User: The target is large ribosomal subunit protein uL22 from Myxococcia.

Target sequence: MAQAVLRQFRESPRRLRVVAGMIRGKSVASALTILKLQQRKAAVVLTKVLNSAVANATENEKADADKLFVTRVCVDGGTVQRRFMPRAQGRANRLNRRTAHITVVVDLPEE

Starting nanobody, numbered sequentially: QVQLQESGGGLVQAGGSLRLSCAASGNISGSIRNGWYRQAPGKEREFVAAIYLFGFTRYADSVKGRFTISRDNAKNTVYLQMNSLKPEDTAVYYCASGSTNYWGQGTQVTVSS

Co-folded model of the target and the binder:
């Protein structure tokens, strides 16, 4: 079993969870193909996290990359980041921006 | 299984460059991972570089910044560009796919001081 975690990504957990659901339980090959076909920011970041999990499995656990499955994808809420948005007439607004924590776990099939 | 044949090794002076090639008999774009490993005399085979589907790459710390792995799916070939070579890079270099059960004979790289 190997995993990768990305913390405080500047995207809402809801948008990430849509794409996470598409790859949960898939082979790594299928998951990467699904993500490549998505033209969303969430798919780009999930691809990066998935590739890191696969590299950890192959480098640290010597697993065969072609046999790995996405066994878990977790998207948790991160801290809310405050932002200023300039307005006409010189006033600034504060906007709350959501962040998320992303965890991808890969493992070999159960026997 | 993908059958792999390494080429491009040789003798080079320190600071020089070589480009290794790994020709595959199967569809290399179907494999999640292709990698290069090396083995110096009297040492264990060690990881050098890997390329994953859609261009994600990983490198051993000892070669990071000097070596570049790439893949040409149209030519069914994986490359290792080796720059700023050092005598410590002297080894037999092996290409591998997602399975490590099949290795070619390797290609010798010798870096003279």
């Amino acid at each position: 079993m190997a995993q990768a975690v990305l913390r405080q990504f500047r995207e809402s957990p809801r948008r990430l969870r849509v794409v996470a659901g598409m790859i949960r339980g898939k082979s790594v090959a299928s998951a990467l193909t699904i993500l490549k076909l998505q033209q969303r920011k969430a798919a780009v970041v999930l691809t990066k996290v998935l590739n890191s999990a696969v590299a950890n499995a192959t480098e640290n656990e010597k697993a065969d990359a072609d046999k790995l499955f996405v066994t878990r994808v977790c998207v948790d809420g991160g801290t809310v980041q405050r932002r200023f948005m300039p307005r006409a007439q010189g006033r600034a607004n504060r906007l709350n921006r959501r962040t998320a924590h992303i965890t991808v776990v890969v493992d070999l099939p159960e026997e | 299984q993908v059958q792999l044949q390494e080429s491009g090794g040789g003798l080079v002076q320190a600071g020089g460059s070589l480009r290794l090639s790994c020709a595959a008999s199967g569809n290399i774009s179907g494999s999640i991972r292709n990698g290069w490993y090396r083995q110096a005399p009297g040492k264990e085979r060690e990881f050098v570089a890997a390329i994953y589907l859609f261009g994600f790459t990983r490198y051993a710390d000892s070669v990071k910044g000097r070596f570049t792995i790439s893949r040409d799916n149209a030519k069914n070939t994986v490359y290792l560009q080796m720059n700023s070579l050092k005598p410590e890079d002297t080894a037999v270099y092996y290409c591998a796919s997602g399975s490590t059960n099949y290795w070619g004979q390797g290609t010798q790289v010798t870096v003279s001081s």

All structures are computed, and every verdict on binding is a prediction from a modelled interface, not a measurement.

What do F56W, S99G and N101G do to the nanobody?

Advisor: They are predicted to weaken binding. In the starting design, Phe56 in CDR2 rests against target Asn51, while in CDR3 Ser99 grazes target Asp64 and Asn101 has no steady partner. The variant has no reliable pose, so the cause is unclear.

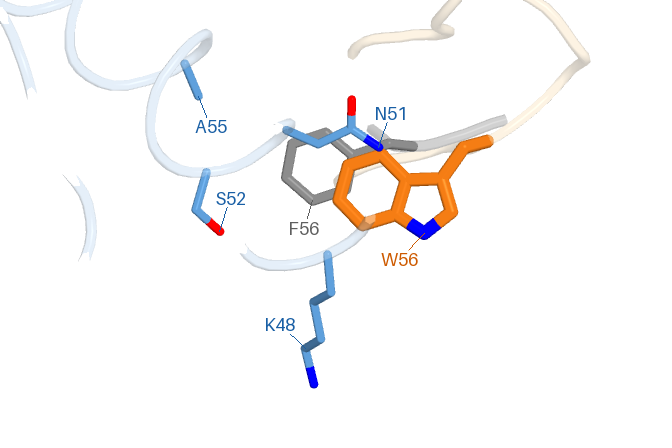
F56W near Asn51 and Ala55, with the old side chain gray, the new one orange and target residues blue. These views use one predicted model apiece and draw its polar contacts as dashes; only those that persist from model to model count as bonds in the text.

User: What about Y52R, F56D and G98L?

Advisor: The modelled interface deteriorates sharply. Tyr52 in CDR2 normally covers target Val54 and Ala55 and hydrogen-bonds to Thr58. Charges at binder positions 52 and 56 may suit that helix face poorly, and Leu98 could crowd CDR3, though the new placement is uncertain.

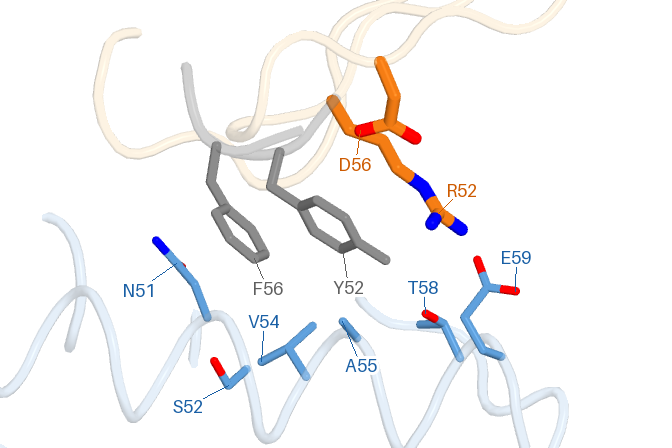
Y52R and F56D near target Asn51, Val54 and Thr58.

User: And I32S, Y52E, F54P and S99G?

Advisor: This variant scores far below the start and finds no settled pose. Ile32 in CDR1 ordinarily nestles against target Val28, Ala29 and Ala65, and binder Phe54 against Leu32, Thr33 and Lys36. Losing these side chains along with Tyr52 probably strips away much of the hydrophobic contact.

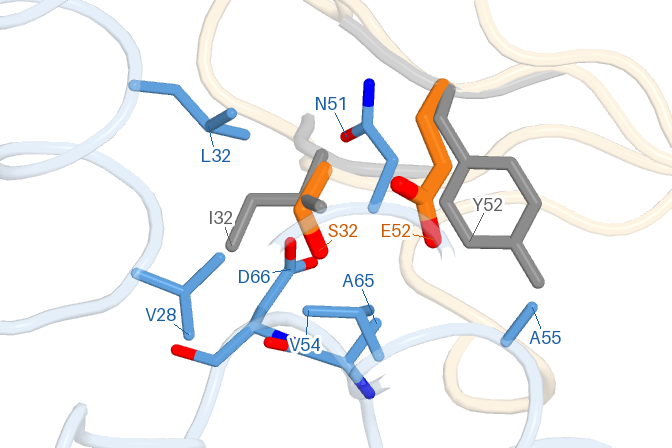
I32S and Y52E overlaid on the earlier pose, near target Val28, Val54 and Ala65.

User: How do R33M, S99G and N101G fare?

Advisor: The modelled interface improves, making this the working design. Arg33 in CDR1 lay against target Thr58 and Ala65, whereas Met33 only brushes Ala65 and Asp66. Gly99 loses its light touch on target Asp64, and Gly101 picks one up. Elsewhere, binder Phe47 now meets Glu59 and binder Thr100 meets Lys62. Trimming side chains may let the nanobody settle closer. Both glycines were also in the first variant, which points toward R33M without isolating it.

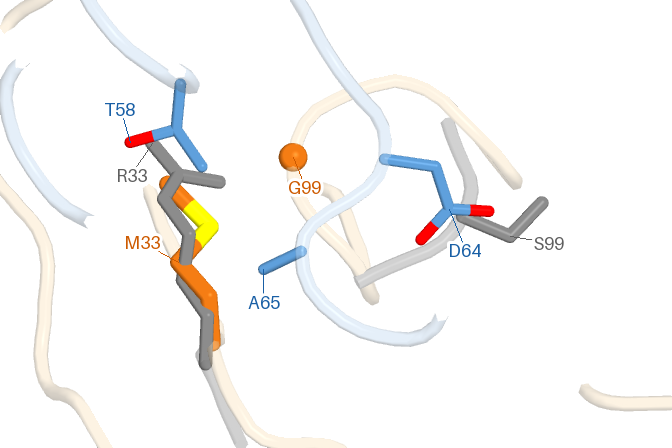
R33M and S99G near target Thr58, Asp64 and Ala65.

User: What happens with G30D, F54L and F56W?

Advisor: The variant is expected to be a weaker binder than the working design. Asp30 might be repelled by target Asp66, which Gly30 skims, and leucine offers less surface than Phe54 around target Leu32 and Lys36. Without a dependable pose, neither these effects nor Trp56's can be established.

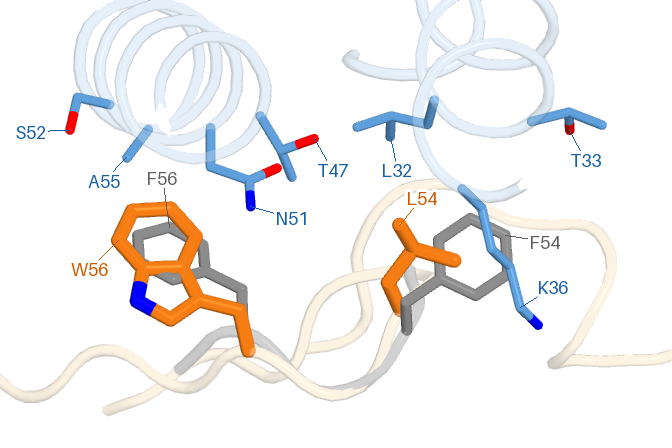
F54L and F56W near target Leu32, Lys36 and Asn51.

User: Suppose CDR2 takes Y52W, L53F and F56I?

Advisor: Predicted binding weakens greatly, and the docking becomes uncertain. Tryptophan lacks the hydroxyl that Tyr52 can offer target Thr58. The other mutations reshape side chains lying against target Leu32 and Asn51, so hydrophobic character alone seems insufficient.

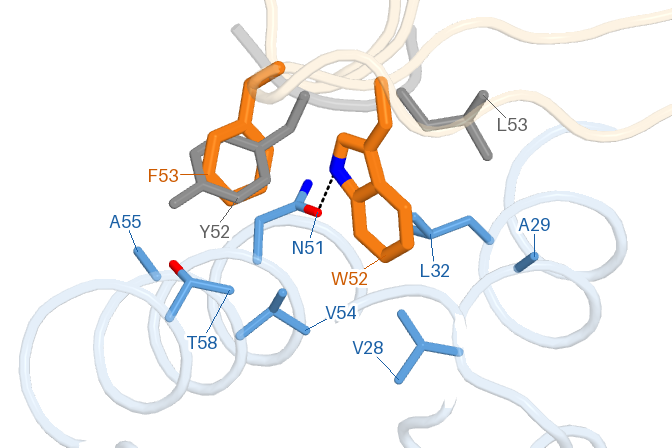
Y52W and L53F near target Leu32, Val54 and Thr58.

User: What of S31N, F56Y, R58Q and G98N?

Advisor: They score far below the working design, with no trustworthy pose. Binder Ser31 hydrogen-bonds to target Asp66, Arg58 forms a salt bridge with Glu59, and Gly98 makes a backbone-to-backbone hydrogen bond with Ala65. Neutral glutamine cannot keep the salt bridge, and the asparagines may disturb the other links. Tyr56's part is unclear.

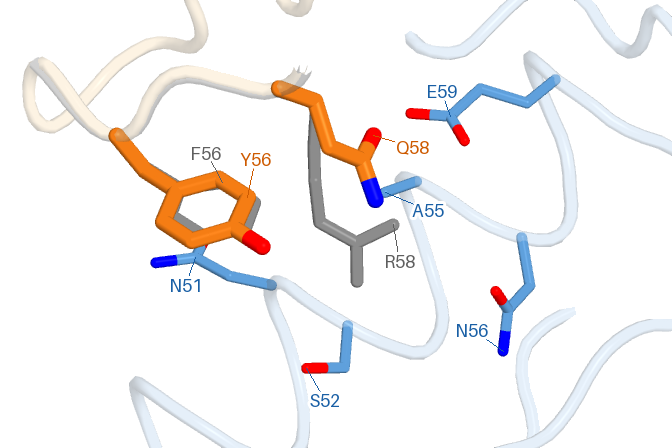
R58Q and F56Y overlaid on the earlier pose, near target Asn51, Ala55 and Glu59.

User: How about L53W, G55D, F56W and T100G?

Advisor: This is expected to be a much stronger binder, and it becomes the working design. Leu53 touched target Leu32, and Trp53 reaches Ala29 too. Trp56 keeps target Asn51 and adds Ala55. The broad rings plausibly cover more of the helices, where small alanines leave room. Asp55 has no steady partner, and Gly100 gives up threonine's hydrogen bond to the backbone of target Lys62.

Meanwhile, binder Arg45 gains a backbone hydrogen bond with Lys62, and Tyr52 hydrogen-bonds to Glu59, although Ile32 stops packing against Asp66 and Phe54 leaves Thr33. F56W also appeared in two lower-scoring variants, so the credit belongs to the combination.

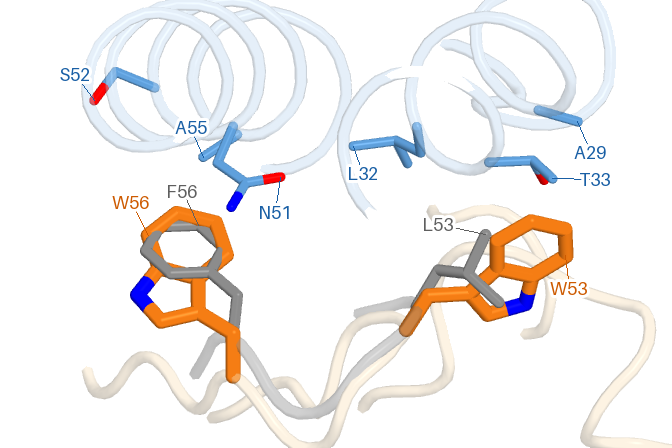
F56W and L53W near target Ala29, Leu32, Asn51 and Ala55.

User: What do G30L, G99V and G100Q do?

Advisor: They are predicted to weaken binding severely. All three glycines skim the target loop running from Lys62 to Asp66. Side chains here may crowd it or restrict the binder's backbone, but the model cannot place the variant with confidence.

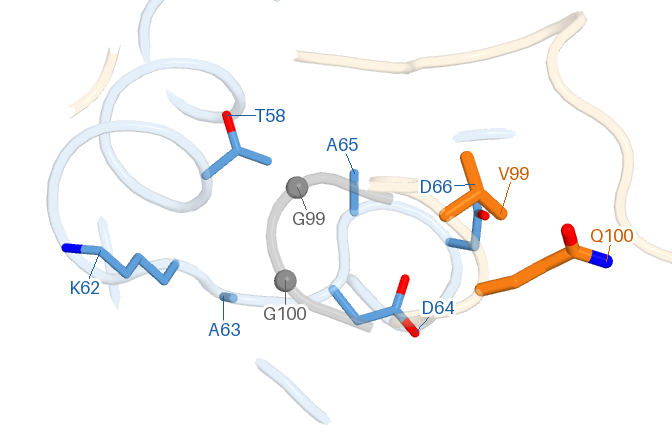
G99V and G100Q overlaid on the earlier pose, near target Lys62, Ala63 and Asp64.

User: And the aromatic swaps Y52F, W53Y and F54W?

Advisor: The modelled interface deteriorates badly, leaving no clear pose. Phe52 lacks the hydroxyl for hydrogen bonding to target Thr58 and Glu59. Tyr53 offers Ala29 and Leu32 a smaller ring, and Trp54 adds bulk by Lys36. Aromatic residues are apparently not interchangeable here.

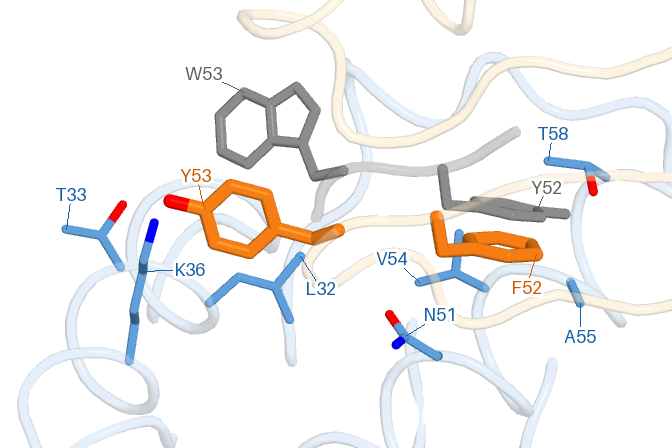
Y52F and W53Y near target Leu32, Val54 and Thr58.

User: How do Y52R, F54L and G101N compare?

Advisor: Their score falls far below the working design's, and the placement is unresolved. Arginine might pair with target Glu59, but it cannot reproduce Tyr52's flat ring over Val54 and Ala55. The variant also loses the ring against target Lys36 and restores asparagine near Asp64.

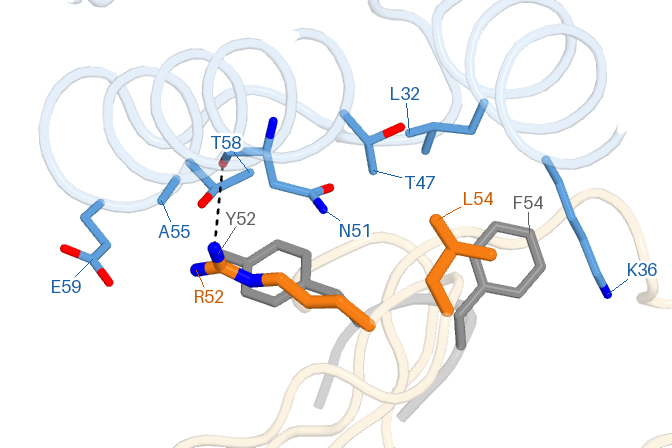
Y52R and F54L near target Lys36, Ala55 and Glu59.

User: What about Y52I, F54E and W56N?

Advisor: A much weaker binder is expected, with no convincing pose. Glu54 could in principle attract target Lys36, but three CDR2 rings disappear together, probably taking with them much of the packing along target Asn51, Val54 and Ala55.

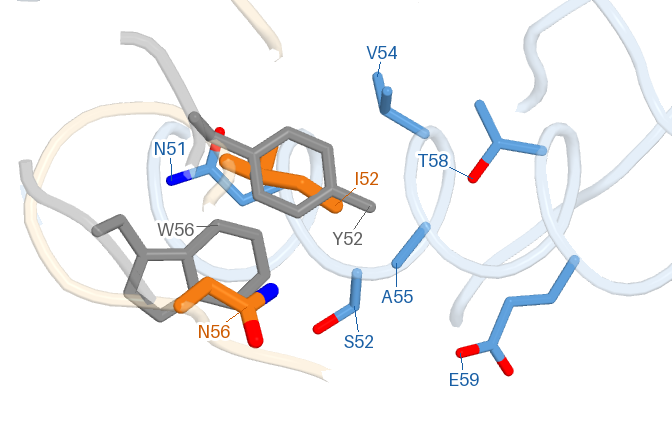
Y52I and W56N near target Asn51, Val54 and Ala55.

User: What if the mutations are I32L, F54L and G99A?

Advisor: Predicted binding drops steeply, conservative as they look. Leucine branches differently from Ile32 and may fit target Val28, Ala29 and Ala65 less well. Phe54's ring also goes, and Ala99 adds a methyl near target Ala63. No firm pose distinguishes these possibilities.

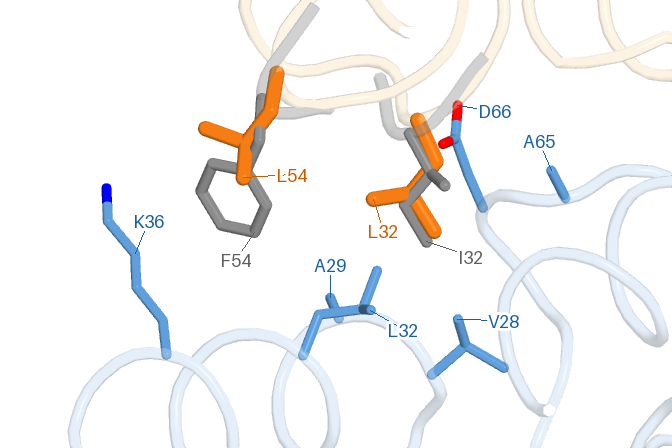
I32L and F54L near target Val28, Ala29 and Lys36.

User: And N34M, T57I and S97G?

Advisor: This variant scores above the working design and replaces it. These positions, one in each CDR, have no steady contact with the target before or after, so contacts do not explain the gain. An effect on the binder's own loop shapes is possible.

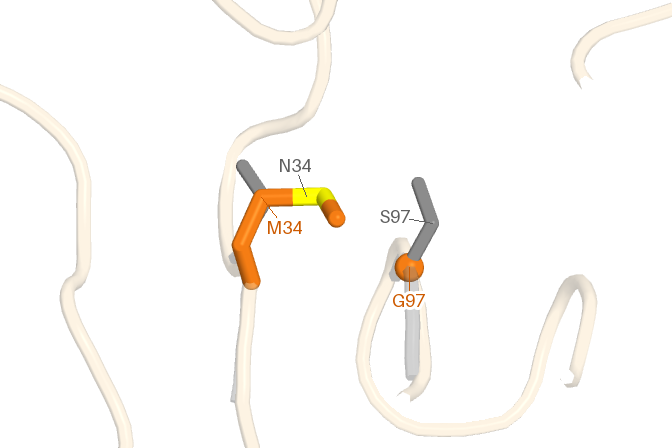
N34M and S97G, with no target residue close enough to draw.

User: What comes of I32Q, R58K, G98F and Y102K?

Advisor: The modelled interface deteriorates greatly, and the pose is in doubt. Gln32 brings polarity to the hydrophobic patch at target Val28, and Phe98 adds bulk where the backbone meets target Ala65. Lys58 keeps the charge but may not match arginine's reach to Glu59. Binder Tyr102 only grazed Asp66.

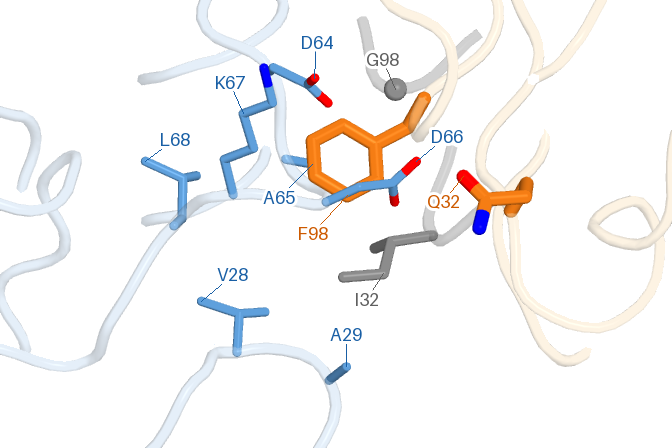
G98F and I32Q overlaid on the earlier pose, near target Val28, Ala65 and Asp66.

User: How do Y52Q, F54P and G100L fare?

Advisor: They are predicted to weaken binding sharply, with no secure docking. Glutamine can hydrogen-bond but lacks Tyr52's ring, proline may distort CDR2 near target Lys36, and Leu100 could crowd the target loop at Lys62.

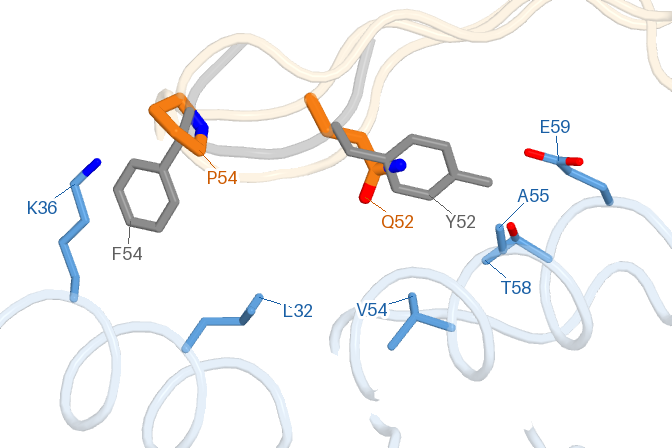
Y52Q and F54P overlaid on the earlier pose, near target Lys36, Val54 and Thr58.

User: Which design is best overall, and what does this target want?

Advisor: The best carries R33M, N34M, L53W, G55D, F56W, T57I, S97G, S99G, T100G and N101G. It scores far above the start, with a confidently modelled interface.

Its sequence: QVQLQESGGGLVQAGGSLRLSCAASGNISGSIMMGWYRQAPGKEREFVAAIYWFDWIRYADSVKGRFTISRDNAKNTVYLQMNSLKPEDTAVYYCAGGGGGYWGQGTQVTVSS

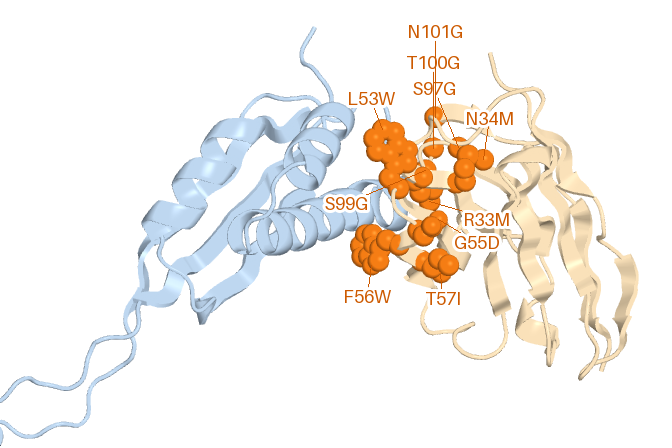
The final complex, with the target pale blue, the binder pale orange and side chains that differ from the start as orange spheres.

The predictions favor an aromatic CDR2 against the target's helices: Tyr52 covering Val54 and Ala55 while hydrogen-bonding to Thr58 and Glu59, Trp53 on Ala29 and Leu32, Phe54 on Lys36, and Trp56 on Asn51 and Ala55. Binder Arg58 supplies the salt bridge to Glu59.

In CDR1, they favor hydrophobic Ile32 against target Val28, Ala29 and Ala65, with small, polar Ser31 bonding to Asp66. A glycine-rich CDR3 suits the target's loop, where binder Gly98 pairs with the backbone of Ala65. Framework Tyr37, Arg45 and Phe47 complete the interface at target Thr58, Glu59 and Lys62.

They disfavor replacing the binder's Ile32, Tyr52, Phe54 or Arg58, even conservatively, and adding bulk at positions 98 to 100. Every variant combines several mutations, so these preferences are inferred from patterns across variants.